User: The target is a glyoxalase-related protein domain-containing protein from Rhodobacterales: MTENLPTIAQAKAMAREWRAARQQAGESLRHGAALEHVARQLGFRDWNLCAAMLSQAEAQRYQPGQVVRGRYLSQPFSARVLRATAVEGRVGWVRLELDLEVPVDVVTSQRFSSFRRRVNGVIGPEGFSREQTSDGQPHLVIDP

The starting design is an 80-residue minibinder: SKEEEKRREEKIKYLNKEGMKVFFDYMYDEDAADDEEDRKEALKKLESLLKQLEKIPTNSKSLKLAIENIERMIRILRAQ

Co-folded model of the target and the binder:
Amino acid sequence: MTENLPTIAQAKAMAREWRAARQQAGESLRHGAALEHVARQLGFRDWNLCAAMLSQAEAQRYQPGQVVRGRYLSQPFSARVLRATAVEGRVGWVRLELDLEVPVDVVTSQRFSSFRRRVNGVIGPEGFSREQTSDGQPHLVIDP
Amino acid sequence: SKEEEKRREEKIKYLNKEGMKVFFDYMYDEDAADDEEDRKEALKKLESLLKQLEKIPTNSKSLKLAIENIERMIRILRAQ
């Protein structure tokens, strides 16, 4: 097995492709069985362990000092990662602590400004926080 | 007009929220996330929402962000 593990999304795509090929050959397979097959192909005992390890690897793709880009409260930013940790119990989620190159005004009022240089957030594998503004934008978005 | 711009902004907000709902329902529903048919249906809905957004005649920041969000969600589902 190579040191370069797939992302969770890639592993799911591998499972989907394997399942499709087996179904084309006449087998009836559940998606969960395909995930278990991919997990074993990657050297893990089962999908639960595999997903946990891939989640940790995804968190490690964010290293302290690394520059990331995205949006915070719909304002674009460039930031240095101070810390990234996997979220226990939420496979594929990463808690990020970011030091913004340019502070972002977190108050959308013509009367007040409150600039923030440190931003903390929890993002899923897609780079979106679950929390949203009233207009439906994620609070935090990290670009790939 | 001011009333027409307000209606456009409300439409953008609605379409973006609907896209987020479709995406998160698929991504984090344990049963849905494992079903190829559910993935294809989510993609179809997201593509329809994107098409509706692209028809809105405004250059507002909210429209640009909604389009970017839905485009990213589509790319992610296509990669799975």

How does it sit?

Expert: All structures and binding changes here are computed predictions, not observations. Binder helix 1 lies along the target loop spanning E126 to P138 and reaches target W93. Helix 3 meets target R71, F128 and I142, while binder D34 and E36 touch target H31 and R16, respectively.

User: What does N16A+L65N+M73Y do to the binder?

Expert: Predicted binding is stronger, making this mutant the current lead. A16 rests against target G136, giving up a backbone hydrogen bond. N65 only grazes target R71 and S74, where leucine packed. Y73, like methionine, contacts target F128. Pairing aromatic rings may help, but no swap is isolated.

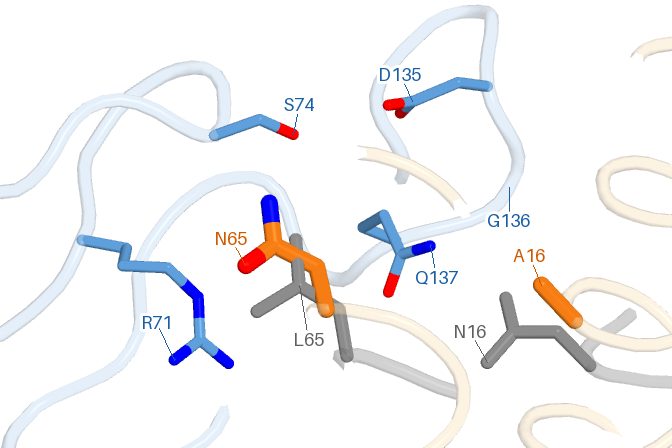
L65N and N16A near target R71, S74 and G136, with old side chains gray, new ones orange and target residues blue. Dashes in these pictures mark polar contacts in a single prediction; a bond that most other predictions lack is treated as absent in the text.

User: What about K13R+Y28W+R72E?

Expert: It is computed to be strongly unfavorable, with no reliable placement. In the lead, K13 touches target D135, Y28 lies against target W93 and P125, and R72 hydrogen-bonds to the backbone of target E126 and I142. Glutamate cannot donate those bonds, which may contribute.

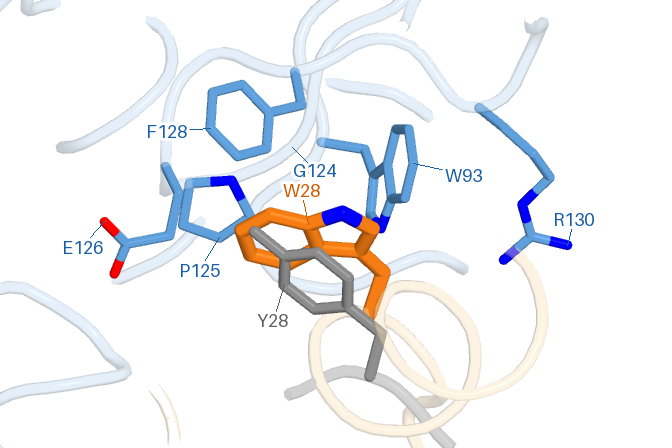
Y28W beside target W93 and P125.

User: And K17T+A66S+R72H?

Expert: Predicted binding is much weaker, and the pose is uncertain. In the lead, K17 touches target G136 and A66 skims target Q137. Histidine may be too short to replace R72's backbone bonds, though the other swaps could matter.

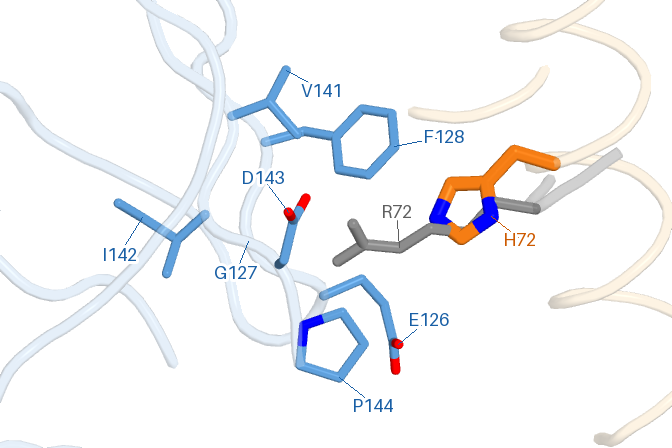
R72H near target E126, F128 and I142.

User: How does M27L+N69Y fare?

Expert: It is predicted to destabilize the complex. L27 keeps methionine's contact with target E126. Y69 trades hydrogen bonds to target R71 and Q137 for packing around target F128 and P138, while binder R72 loses its backbone bonds. The added bulk may disrupt these polar contacts.

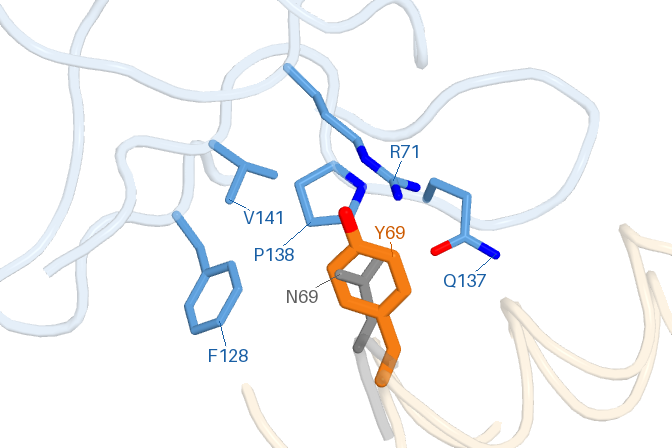
N69Y among target R71, F128 and Q137.

User: What happens with Y28K+N65F?

Expert: This mutant is computed to be highly unfavorable and has no dependable pose. Lysine removes the ring against target W93, while phenylalanine adds bulk by polar target R71 and S74. Either could be responsible.

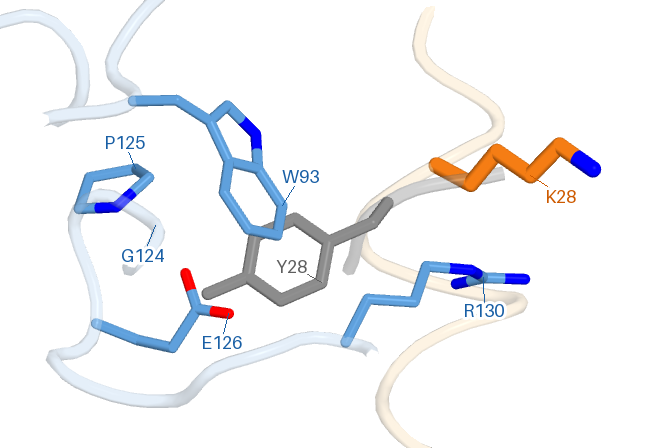
Y28K beside target W93 and P125.

User: And A16I+M27L+Y73E?

Expert: Predicted binding is far weaker, with no trustworthy placement. Isoleucine may crowd target G136, where alanine fits, and glutamate puts charge where tyrosine meets target F128. The effect of M27L, by target E126, cannot be separated out.

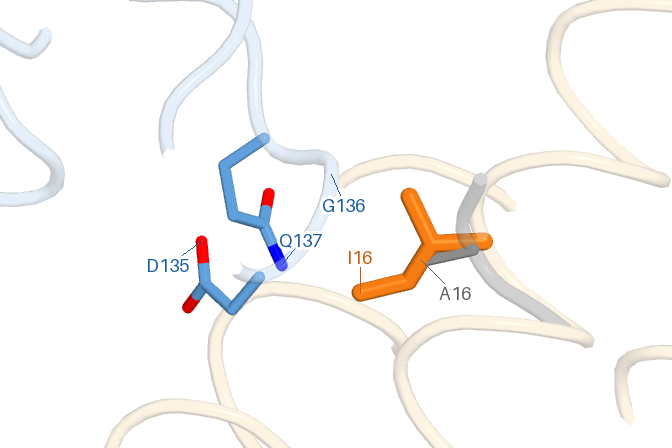
A16I near target G136.

User: What does F24M do alone?

Expert: It is predicted to destabilize the complex severely, leaving the pose unresolved. F24 nestles among target W93, F128, S129 and R130. Methionine is also hydrophobic, so the site seems to need the flat ring's shape.

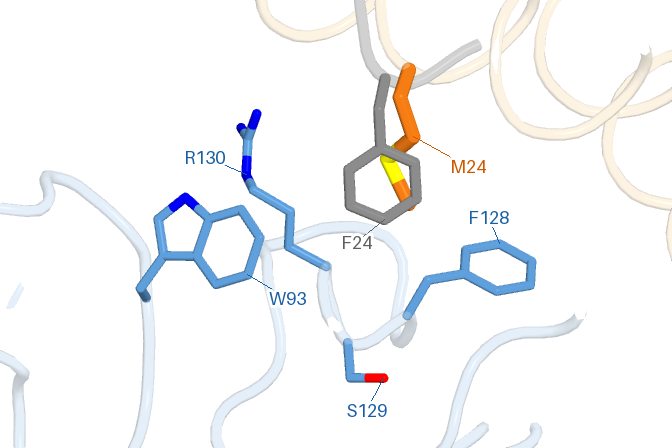
F24M among target W93, F128 and R130.

User: How about K13R+A16K+F24S?

Expert: The combination is computed to be very unfavorable, with no clear binding mode. Serine removes the F24 ring, plausibly enough given F24M. The larger side chains by target D135 and G136 may also interfere.

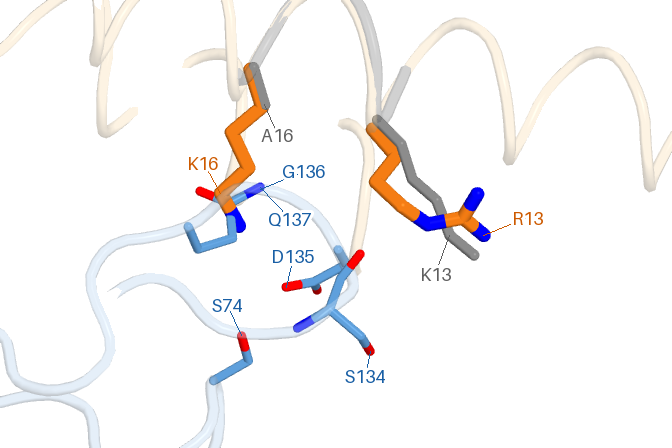
A16K and K13R near target D135 and G136, overlaid on the earlier design's pose.

User: And Y28R?

Expert: Predicted binding is much weaker, and new contacts cannot be assigned. Tyrosine's ring probably suits target W93 and P125 better than a flexible cation, which nearby target R130 might also repel.

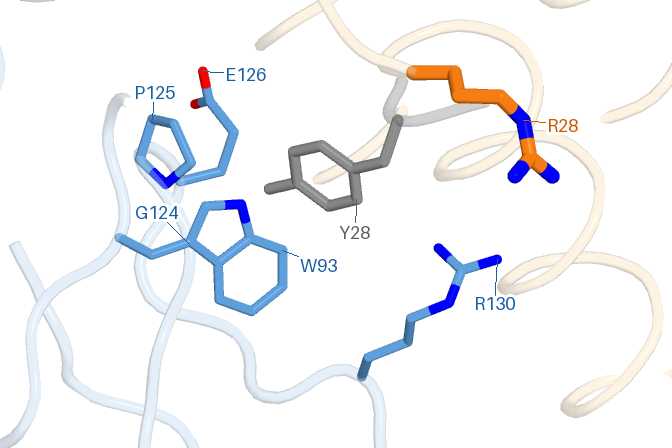
Y28R near target W93, P125 and R130.

User: What comes of M20G+N65F+Y73A?

Expert: It is predicted to destabilize the complex greatly, with no settled pose. The swaps strip away side chains that pack against target R130, Q132, P138 and F128, and add bulk by target R71. Glycine may also loosen helix 1.

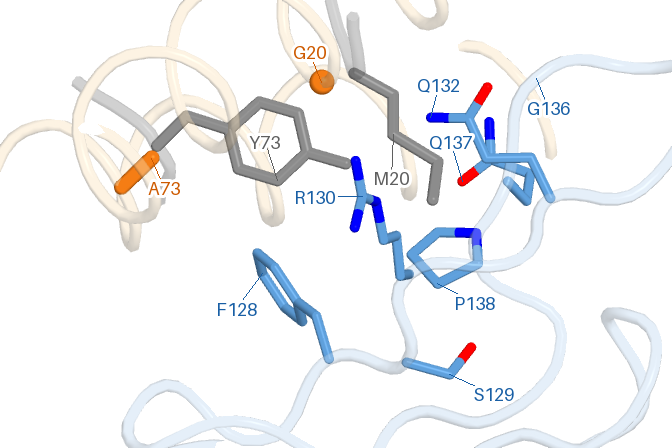
M20G and Y73A near target F128, Q132 and P138.

User: And K13E+Y28S+R72M?

Expert: This is computed to be strongly unfavorable, and its placement is unreliable. Each swap is suspect: glutamate brings like charge toward target D135, serine lacks a ring for target W93, and methionine cannot make arginine's hydrogen bonds.

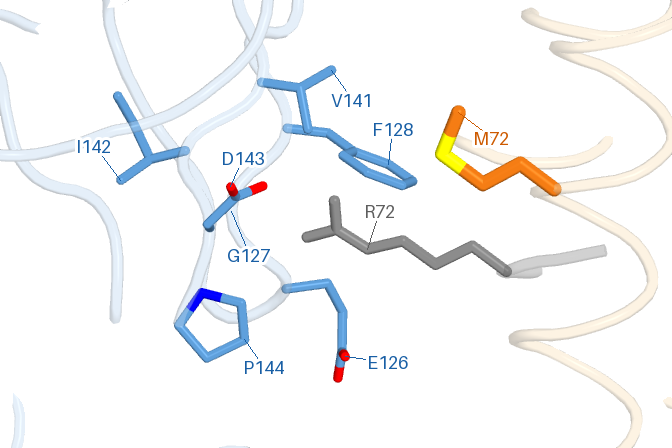
R72M near target E126, F128 and I142.

User: What about Y73L?

Expert: Predicted binding is far weaker, without a credible pose. Tyrosine contacts target F128, as does the starting methionine, so a ring is not essential for docking. Branched leucine may lack the reach or shape.

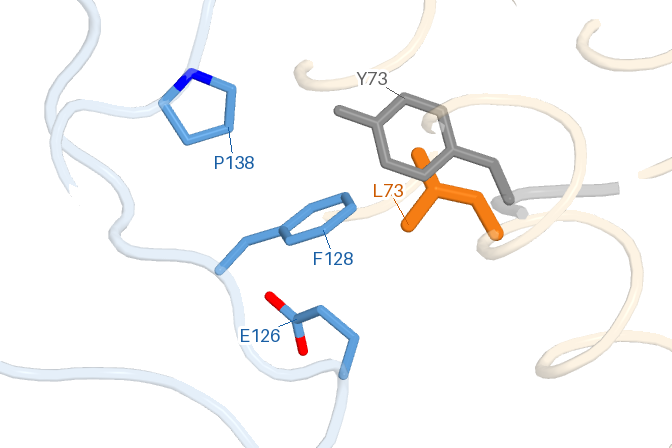
Y73L beside target F128.

User: How does M20N+F24R+R72M do?

Expert: It is predicted to destabilize the complex sharply, leaving contacts undefined. Losing both F24's ring and R72's backbone bonds is a plausible cause. That reveals little about asparagine replacing M20 by target Q132.

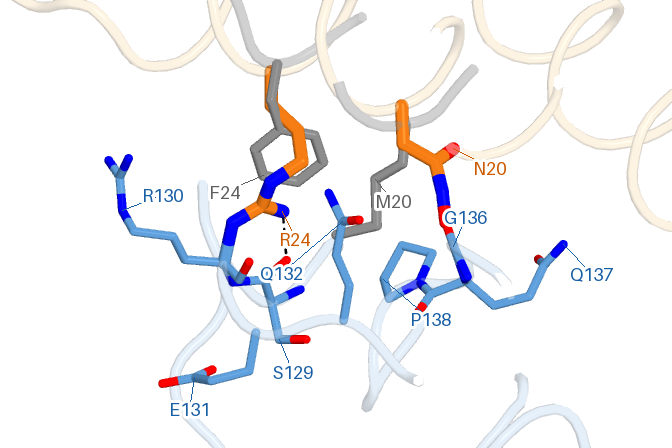
F24R and M20N near target R130 and Q132.

User: And Y28N+N65Q?

Expert: The pair is computed to be highly unfavorable, with no convincing placement. Glutamine merely lengthens a side chain that brushes target R71 and S74, so losing the ring against target W93 seems the likelier cause.

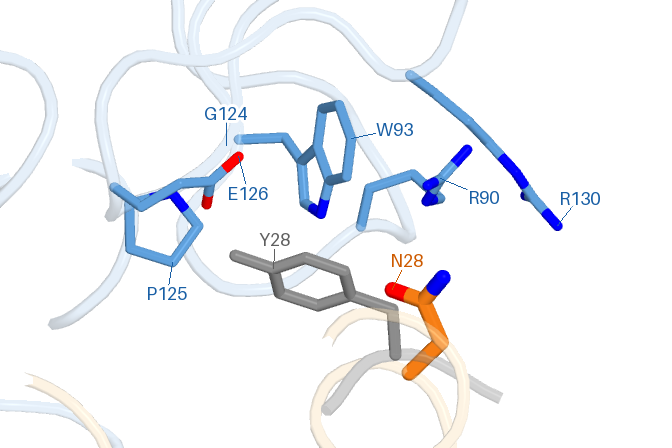
Y28N beside target W93 and P125.

User: What does D34P do?

Expert: It is predicted to stabilize the complex and joins N16A+L65N+M73Y in the current lead. In a binder loop, D34 touches target R16 and hydrogen-bonds to target H31, whereas proline only grazes that arginine. Binder K13 gains a hydrogen bond to the backbone of target S134. The local contacts do not explain the gain; proline may stiffen the loop.

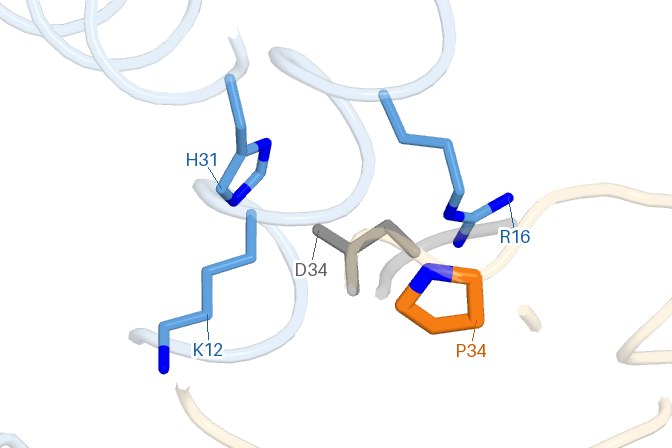
D34P near target R16 and H31.

User: How about K17S+M20N?

Expert: Predicted binding is stronger, so both swaps enter the current lead. Lysine and methionine only pack against the target loop, whereas S17 and N20 both hydrogen-bond to target Q132. N20 also bonds to the backbone of target G136 and retains contact with target P138. Elsewhere, F24 packs against target W93, while binder S62 loses a backbone bond to target Q137. Short polar side chains seem to suit this stretch, though neither swap is tested alone.

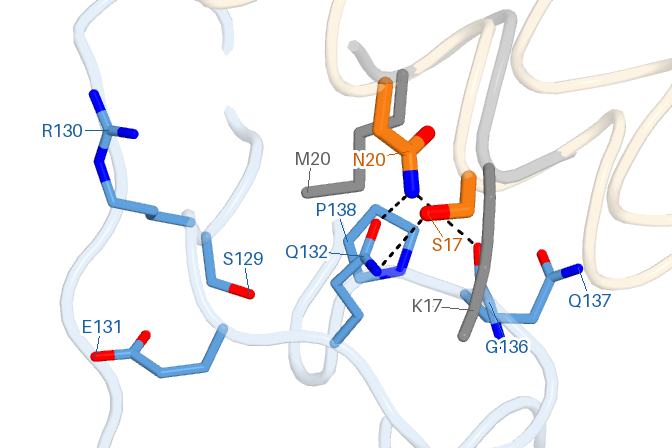
M20N and K17S near target Q132, G136 and P138.

User: And A33V?

Expert: It is computed to be unfavorable, so the lead keeps alanine. A33 touches target H31; valine adds a backbone hydrogen bond there and contacts with target A15, R16 and L35. However, binder E30 loses its salt bridge to target K12, and F24 loses contact with target W93. The extra bulk may shift the binder.

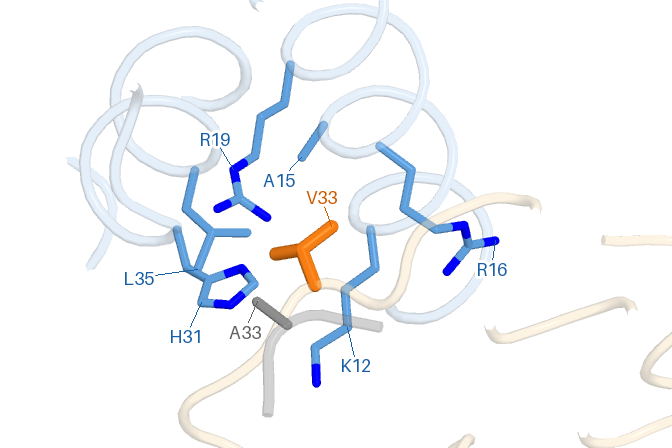
A33V among target A15, R16, H31 and L35.

User: Which design is best overall?

Expert: The mutant carrying N16A+K17S+M20N+D34P+L65N+M73Y has much stronger predicted binding than the start, and a confidently modelled interface: SKEEEKRREEKIKYLASEGNKVFFDYMYDEDAAPDEEDRKEALKKLESLLKQLEKIPTNSKSLKNAIENIERYIRILRAQ

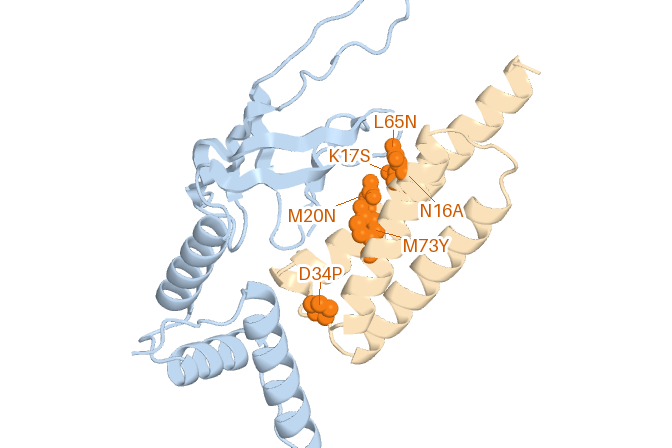
The final complex, with the target pale blue, the binder pale orange and changed side chains as orange spheres.

User: What does this target want from a binder?

Expert: The predictions favor aromatic F24 and Y28 against the patch around target W93, and Y73 against target F128. Single swaps at each support this. They also favor small A16 by target G136, short polar S17 and N20 by target Q132, and proline at binder position 34.

On helix 3, they favor keeping R72 for the backbone of target E126 and I142, and N69 for target Q137, though that evidence comes from combined swaps. They disfavor replacing the rings with aliphatic or charged side chains, and adding bulk at binder positions 33 or 69, where new packing accompanies lost polar contacts.